Q: The target is a PqqD family protein from the Bacteroidota/Chlorobiota group: MRIKKSVAVSENGFVFDSSTGDSFNLNSIGREIVELMKNGSEQSEITQKIVERYEVEPAIFEQNLMDFQSMLKQFNLMEE

The starting antibody Fv, numbered sequentially along each chain, is: VH: QVQLVQSGAEVKKPGASVKVSCKASGYDIITYPTNWVRQAPGQGLEWMGVIWPMFNVINYAQKVQGRVTMTADTSTSTAYMDLRSLRSDDTAVYYCARIDYLLGAPLMDVWGQGTTVTVSS VL: DIVMTQTPLSLSVTPGQPASISCKSSQSLDHPDLGTILYWYLQKPGQPPQLLIYKASNRFSGVPDRFSGSGSGTDFTLKISRVEAEDVGIYYCMQGVTSPDTFGQGTKVEIK

Predicted structure:
Amino acid sequence: MRIKKSVAVSENGFVFDSSTGDSFNLNSIGREIVELMKNGSEQSEITQKIVERYEVEPAIFEQNLMDFQSMLKQFNLMEE
Amino acid sequence: QVQLVQSGAEVKKPGASVKVSCKASGYDIITYPTNWVRQAPGQGLEWMGVIWPMFNVINYAQKVQGRVTMTADTSTSTAYMDLRSLRSDDTAVYYCARIDYLLGAPLMDVWGQGTTVTVSS
Amino acid sequence: DIVMTQTPLSLSVTPGQPASISCKSSQSLDHPDLGTILYWYLQKPGQPPQLLIYKASNRFSGVPDRFSGSGSGTDFTLKISRVEAEDVGIYYCMQGVTSPDTFGQGTKVEIK
Repeated sequence: MRIKKSVAVSENGFVFDSSTGDSFNLNSIGREIVELMKNGSEQSEITQKIVERYEVEPAIFEQNLMDFQSMLKQFNLMEE
Repeated sequence: QVQLVQSGAEVKKPGASVKVSCKASGYDIITYPTNWVRQAPGQGLEWMGVIWPMFNVINYAQKVQGRVTMTADTSTSTAYMDLRSLRSDDTAVYYCARIDYLLGAPLMDVWGQGTTVTVSS
Repeated sequence: DIVMTQTPLSLSVTPGQPASISCKSSQSLDHPDLGTILYWYLQKPGQPPQLLIYKASNRFSGVPDRFSGSGSGTDFTLKISRVEAEDVGIYYCMQGVTSPDTFGQGTKVEIK
């Protein structure tokens, strides 16, 4: 899974897609997930890094990660 | 078991603000996106925006951008929609709905009962 | 925004007879990763909308098999094989392929 090249994410979690003009904000967890995806991290690596850094239940996070990625697809932020 | 319960009806004058609440029970509001959808009298449904507290994803319909704020209180599992600078054409029933990505596509599977907001001069 | 157009806007049906509602979108609703993101909702009198069909043709849990959805691309149909009194209400199609989510204008179904 890869993020479109037209998508920029700021250190503060601001997301902007220059190809559509769409924008929204992410918190630190959301921003880190997107950055890991841009760097080509696998699902298990993303889960491990987030669970190590944040107080989240691993099984609940794994489901939320899949749902978050589905939302990114719905917003057309993903390359095919 | 899973349900969304909304605050009661409101009557407002043009220029005022309204804040509608949407309390989730049977699940934690932080883990699911919540849509807000409204329906003017005798009209169809209109999407207003979405909030997903876990990631702080917030996206508003262009028509209401600048006048709406969507928030959530995760300690009470309650979403809020605050609509400001009300106009008569904001008269509608306002619904919250949970989005579940079960089966790989977004589903509005649970809806609140609706909150009637009347804006009259 | 994707415009969703329903026909007819009103339908009066003899109990036990079939009904058919058309929904046409201004753009394809086929998403390469998510499938065909077309929904049908029923809003019974005095109630919030309830989901009937997702991904154009899949019945949601608890929906009777007399309801069926079909179509792809830009043309979609909801069929009720035998209309019952409890099916009275306003039917909406909705797309979720592109933000903002948009609904058809609704089709009121009543029993004559």

A: Every structure and effect on binding described here is computed, not measured.

Q: Does heavy F55L + light T98K make the binder stick better?

A: No, predicted binding is far worse. Heavy Phe55, in CDR-H2, lies against target Ile29, Ile33, Asn64 and Phe68 and shares a backbone hydrogen bond with target Asn27, while light Thr98 only grazes target Asn76. The variant has no reliable model. Losing the ring is the likelier cause, but this trial cannot separate the substitutions.

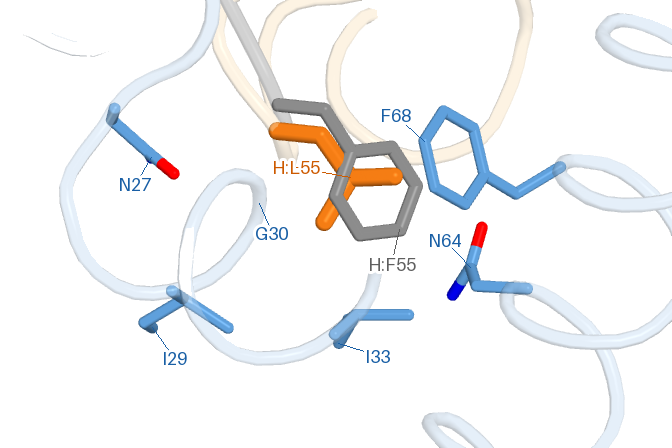
Heavy F55L is shown with the old side chain gray, the new one orange, and target residues including Ile29, Ile33 and Phe68 blue. In every panel, a dashed line is a polar contact in that particular model; only those that persist from model to model count as bonds in the text.

Q: Does heavy F55N alone push affinity up or down?

A: Sharply down, in the prediction, with no dependable bound structure. A small polar amide probably cannot replace a ring in that largely hydrophobic patch.

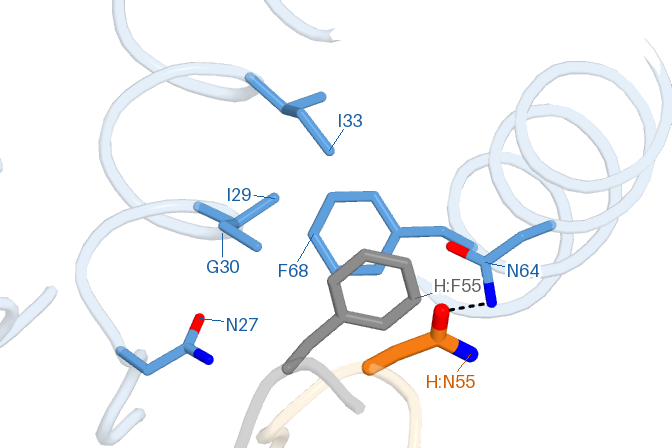
Heavy F55N is shown with target Asn27, Ile29, Ile33 and Phe68.

Q: Would skipping heavy I58A mean missing a better binder?

A: No, predicted binding declines. Heavy Ile58 only brushes target Phe24 and Asn25, and the variant cannot be placed reliably, so contacts do not explain the loss.

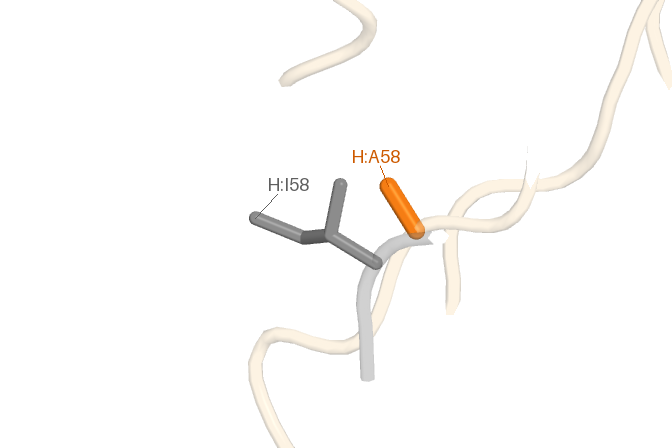
Heavy I58A is shown, with no target residue close enough to draw.

Q: Should I expect light V97A to leave binding intact, or change it?

A: Expect it to stay intact. This CDR-L3 valine skims target Gln74 and Asn76, and alanine still skims Gln74, so little is lost.

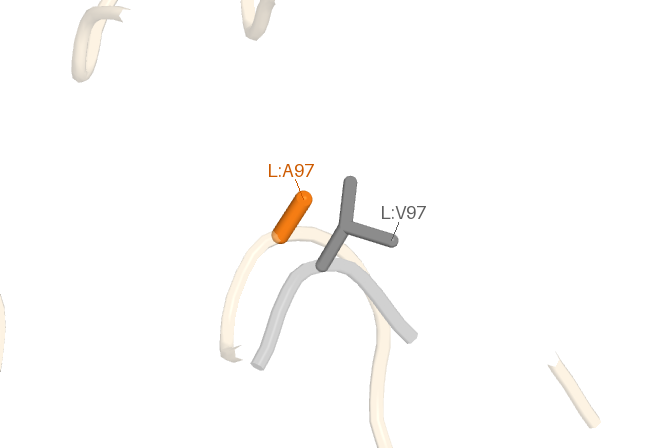
Light V97A is shown, with no target residue in drawing range.

Q: Does heavy M54Y make the binder hold on better?

A: Yes, predicted binding improves. Like methionine, tyrosine contacts target Asn64 and hydrogen-bonds through its backbone to target Asn27. It also reaches target Phe61, suggesting useful aromatic packing. This becomes the best design so far, and the trials continue from it.

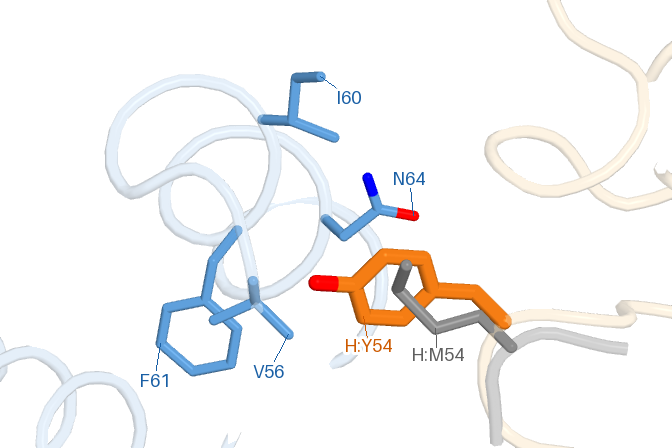
Heavy M54Y is shown with target Val56, Ile60, Phe61 and Asn64.

Q: Which way does heavy F55Q move affinity?

A: Far down, by prediction, and no trustworthy complex emerges. Glutamine is longer than asparagine but still polar, and seems no better suited to the phenylalanine's place beside target Ile29, Ile33 and Phe68.

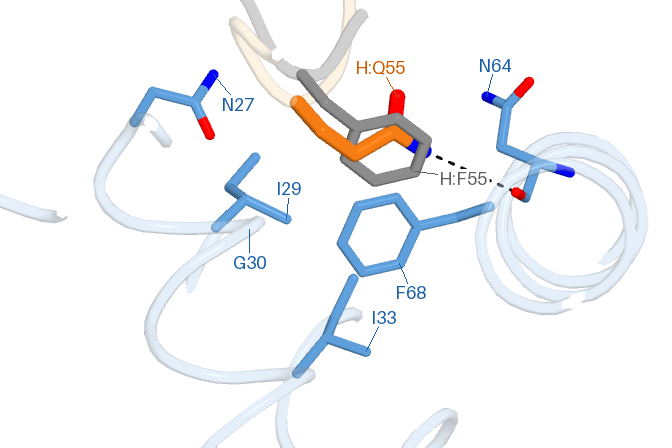
Heavy F55Q is shown with target Ile29, Ile33, Asn64 and Phe68.

Q: With heavy Tyr54 in place, would omitting heavy F55N cost me a better binder?

A: No, predicted binding again falls steeply, without a reliable structure. The neighbouring tyrosine apparently cannot compensate for the lost packing of heavy Phe55.

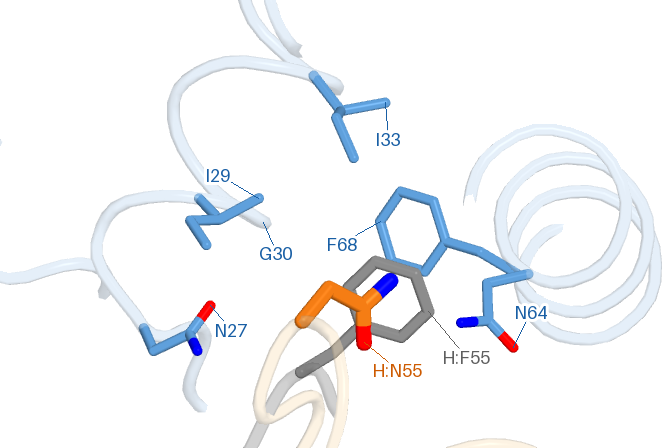
Heavy F55N is shown with target Ile29, Gly30, Ile33 and Phe68.

Q: Does heavy N56S + heavy Y101M preserve binding or change it?

A: It changes predicted binding greatly, for the worse. Heavy Asn56 rests on target Asn27. Heavy Tyr101, in CDR-H3, lies along target Asp67, Ser70 and Met71 and hydrogen-bonds to Gln74 on the same helix. Methionine lacks its ring and hydroxyl, but the variant's contacts are uncertain and neither substitution is isolated.

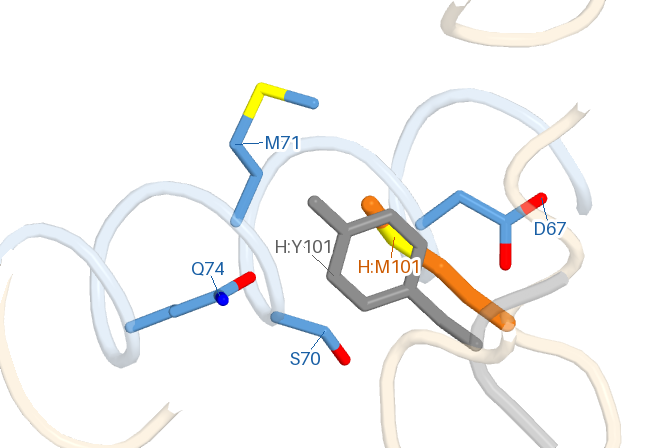
Heavy Y101M is shown with target Asp67, Ser70, Met71 and Gln74.

Q: Does heavy N56G make the binder stick better?

A: Yes, predicted binding improves greatly. Asparagine leans on target Asn27, whereas glycine only grazes target Asn25, Leu26 and Asn27, but its neighbours gain. The heavy Pro53 backbone hydrogen-bonds to target Asn27, heavy Ile58 pairs backbones with target Asn25, and heavy Phe55 reaches target Gly30. Heavy Tyr101 loses its contact with target Met71 and its bond to target Gln74.

Glycine's small size and backbone freedom probably let CDR-H2 settle against the target's strand and adjoining loop. It joins heavy Tyr54 in the best design so far.

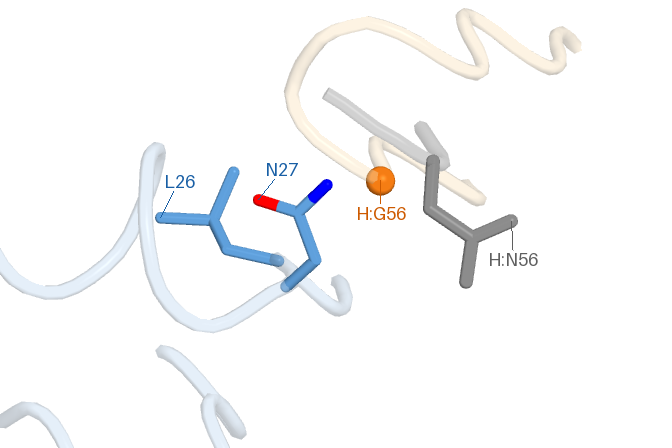
Heavy N56G is shown with target Leu26 and Asn27.

Q: Does heavy Y54N + light D33I raise or lower affinity?

A: It lowers predicted affinity. Heavy Asn54 keeps the backbone bond to target Asn27 but loses the packing against target Phe61 and Asn64. Light Ile33 hardly reaches target Lys73, where aspartate offers both contact and an opposite charge. Either loss could matter.

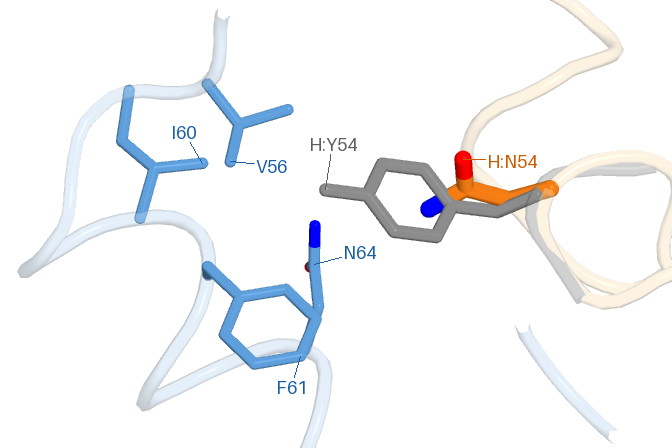
Heavy Y54N is shown with target Val56, Ile60, Phe61 and Asn64.

Q: Would I miss a better binder by dropping heavy G56T + heavy I58L?

A: No, modelled binding is far weaker. Threonine touches and hydrogen-bonds to target Asn27, but heavy Pro53 loses its backbone bond to that residue. Leucine retains the backbone pairing with target Asn25. A branched side chain replacing glycine may disturb the loop's fit, though leucine could contribute too.

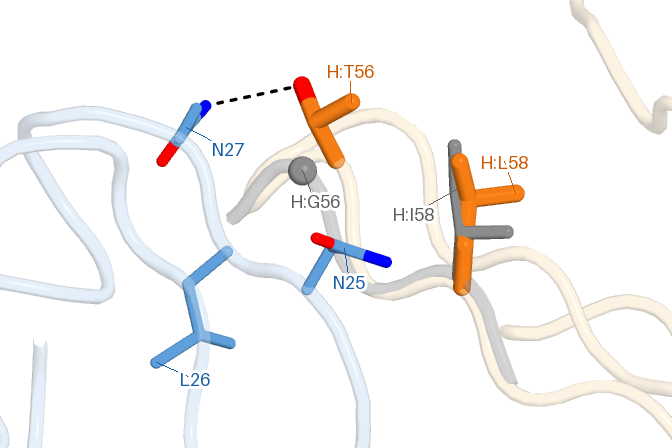
Heavy G56T + heavy I58L is shown with target Asn25, Leu26 and Asn27.

Q: Should heavy V57Y leave binding intact, or alter it?

A: Predicted binding stays about the same. Valine contacts target Phe68, Met71 and Phe75, and tyrosine trades Phe68 for target Phe24 and Leu26. Light His31 gains a hydrogen bond to target Asn76, but heavy Pro53 and Ile58 lose their backbone bonds and heavy Pro33 leaves target Met71. Gains and losses appear to cancel, and valine stays.

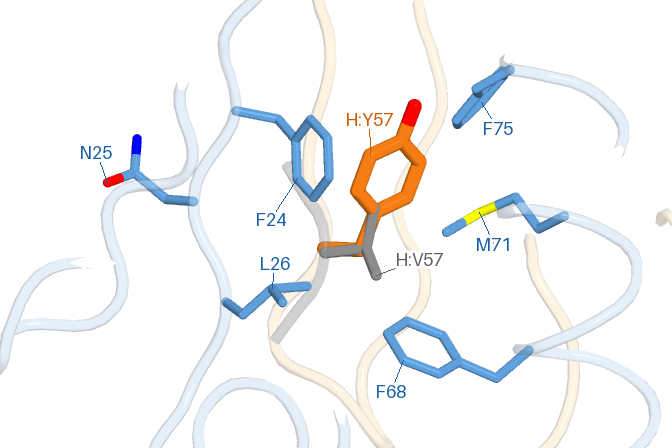
Heavy V57Y is shown with target Phe24, Leu26, Phe68, Met71 and Phe75.

Q: Does light I37V + light P100Q tighten binding?

A: Yes, in the prediction. Neither position, in CDR-L1 and CDR-L3 respectively, touches the target steadily before or after, but light His31 gains a hydrogen bond to target Asn76. The effect may come through loop positioning, and neither substitution can take sole credit. Both enter the best design so far.

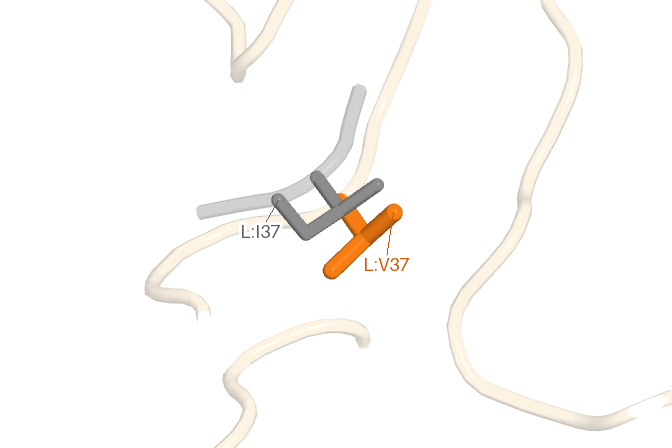
Light I37V is shown, with no target residue near enough to draw.

Q: Does heavy D100R + light G96A push affinity up or down?

A: Neither direction, the prediction suggests. Heavy position 100 has no steady target contact with either charge, and light Ala96 keeps glycine's backbone bond to target Gln74. Neither is carried forward.

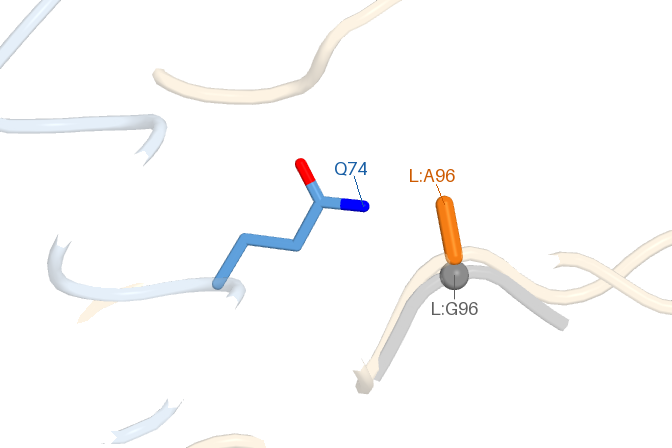
Light G96A is shown with target Gln74.

Q: Would passing over heavy W52I mean missing a better binder?

A: No, predicted binding drops sharply. Tryptophan spans target Asp67, Phe68 and Met71, while isoleucine keeps only Met71. Heavy Pro33 loses target Met71, and the backbone bonds from heavy Pro53 and Ile58 disappear. New contacts, heavy Thr31 with target Ile60 and light Leu34 with target Ser70, do not compensate. The broad ring probably both covers the helix and braces CDR-H2.

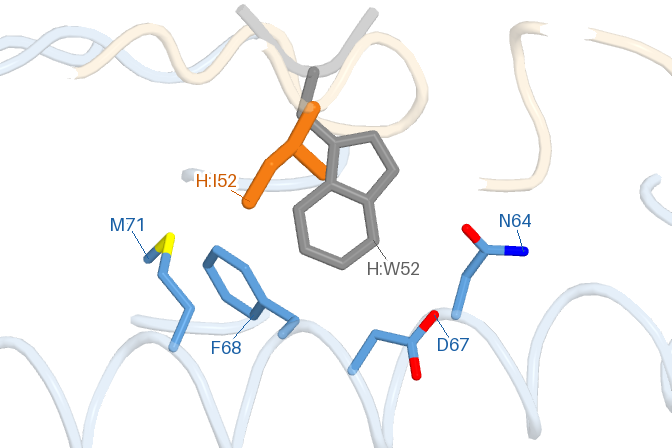
Heavy W52I is shown with target Asn64, Asp67, Phe68 and Met71.

Q: Does heavy V57H + heavy N59V maintain binding or change it?

A: It makes predicted binding much worse. Histidine keeps target Met71 and exchanges target Phe68 for Phe24 and Leu26, while heavy Val59 loses asparagine's packing against target Phe24 and Phe75. Heavy Tyr101 replaces heavy Pro33 on target Met71. Light His31 and Leu34 stop packing against target Lys73, and His31 engages target Gln74. With so much rearranged, neither substitution can be singled out.

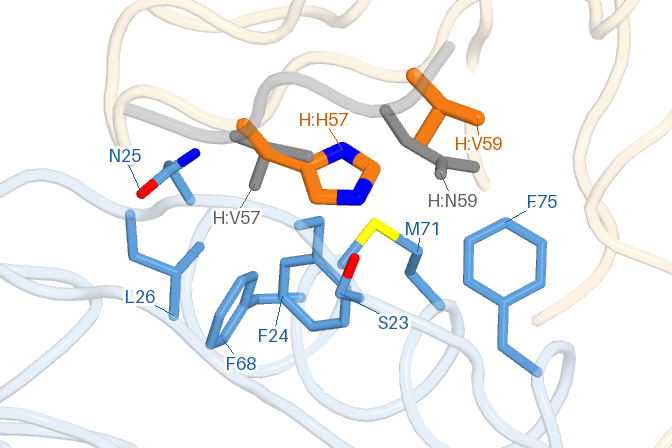
Heavy V57H + heavy N59V is shown with target Phe24, Leu26, Phe68, Met71 and Phe75.

Q: Does light G96A alone make the binder stick better?

A: No, predicted binding stays roughly where it is. Here the backbone bond to target Gln74 fades to a glancing contact, at little apparent cost. Glycine stays.

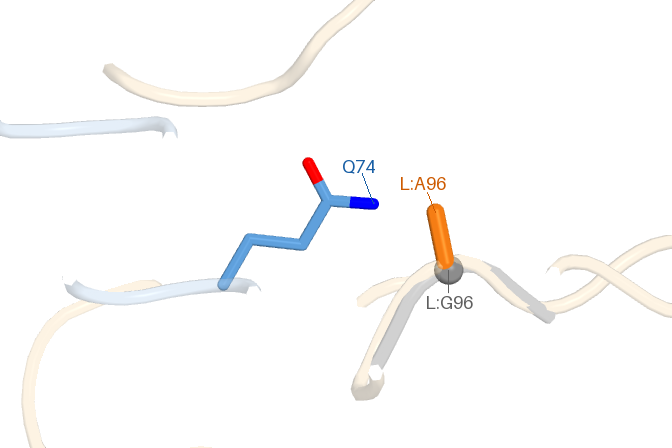
Light G96A is shown beside target Gln74.

Q: Which design is best overall?

A: The one carrying heavy M54Y + heavy N56G + light I37V + light P100Q. It has a confidently modelled interface and is predicted to bind far better than the start: VH: QVQLVQSGAEVKKPGASVKVSCKASGYDIITYPTNWVRQAPGQGLEWMGVIWPYFGVINYAQKVQGRVTMTADTSTSTAYMDLRSLRSDDTAVYYCARIDYLLGAPLMDVWGQGTTVTVSS VL: DIVMTQTPLSLSVTPGQPASISCKSSQSLDHPDLGTVLYWYLQKPGQPPQLLIYKASNRFSGVPDRFSGSGSGTDFTLKISRVEAEDVGIYYCMQGVTSQDTFGQGTKVEIK

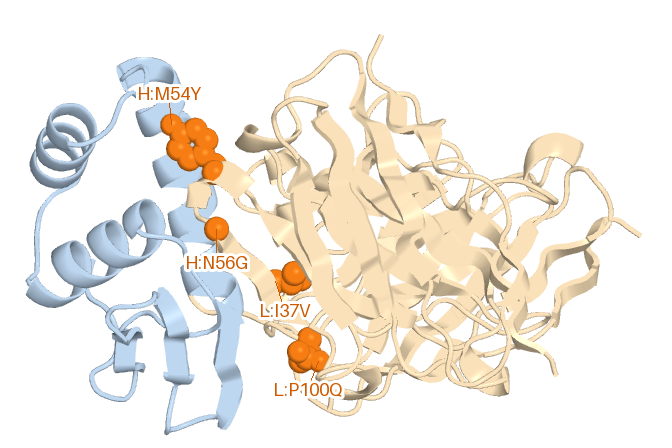
The final complex is shown with the target pale blue, the binder pale orange and the side chains that differ from the start as orange spheres.

Q: What does this target want from a binder?

A: The predictions favor three aromatic side chains in CDR-H2: heavy Trp52 over target Asp67, Phe68 and Met71, heavy Tyr54 against target Phe61 and Asn64, and heavy Phe55 among target Ile29, Ile33 and Phe68. They favor glycine at heavy 56, which appears to let nearby backbone groups bond to target Asn25 and Asn27. Heavy 57 accepts valine or tyrosine, and heavy 58 prefers isoleucine to alanine.

Around that core, heavy Asn59 meets target Phe24 and Phe75, and heavy Tyr101 meets target Asp67 and Ser70. The light chain holds target Lys73 through Asn76, apparently helped by light Val37 and Gln100 as a pair, and tolerates alanine at light 96 or 97.

The predictions argue most clearly against polar amides at heavy 55 and against shrinking heavy Trp52 to isoleucine. Paired substitutions also suggest caution about restoring a side chain at heavy 56 or replacing heavy Tyr54, Asn59 or Tyr101.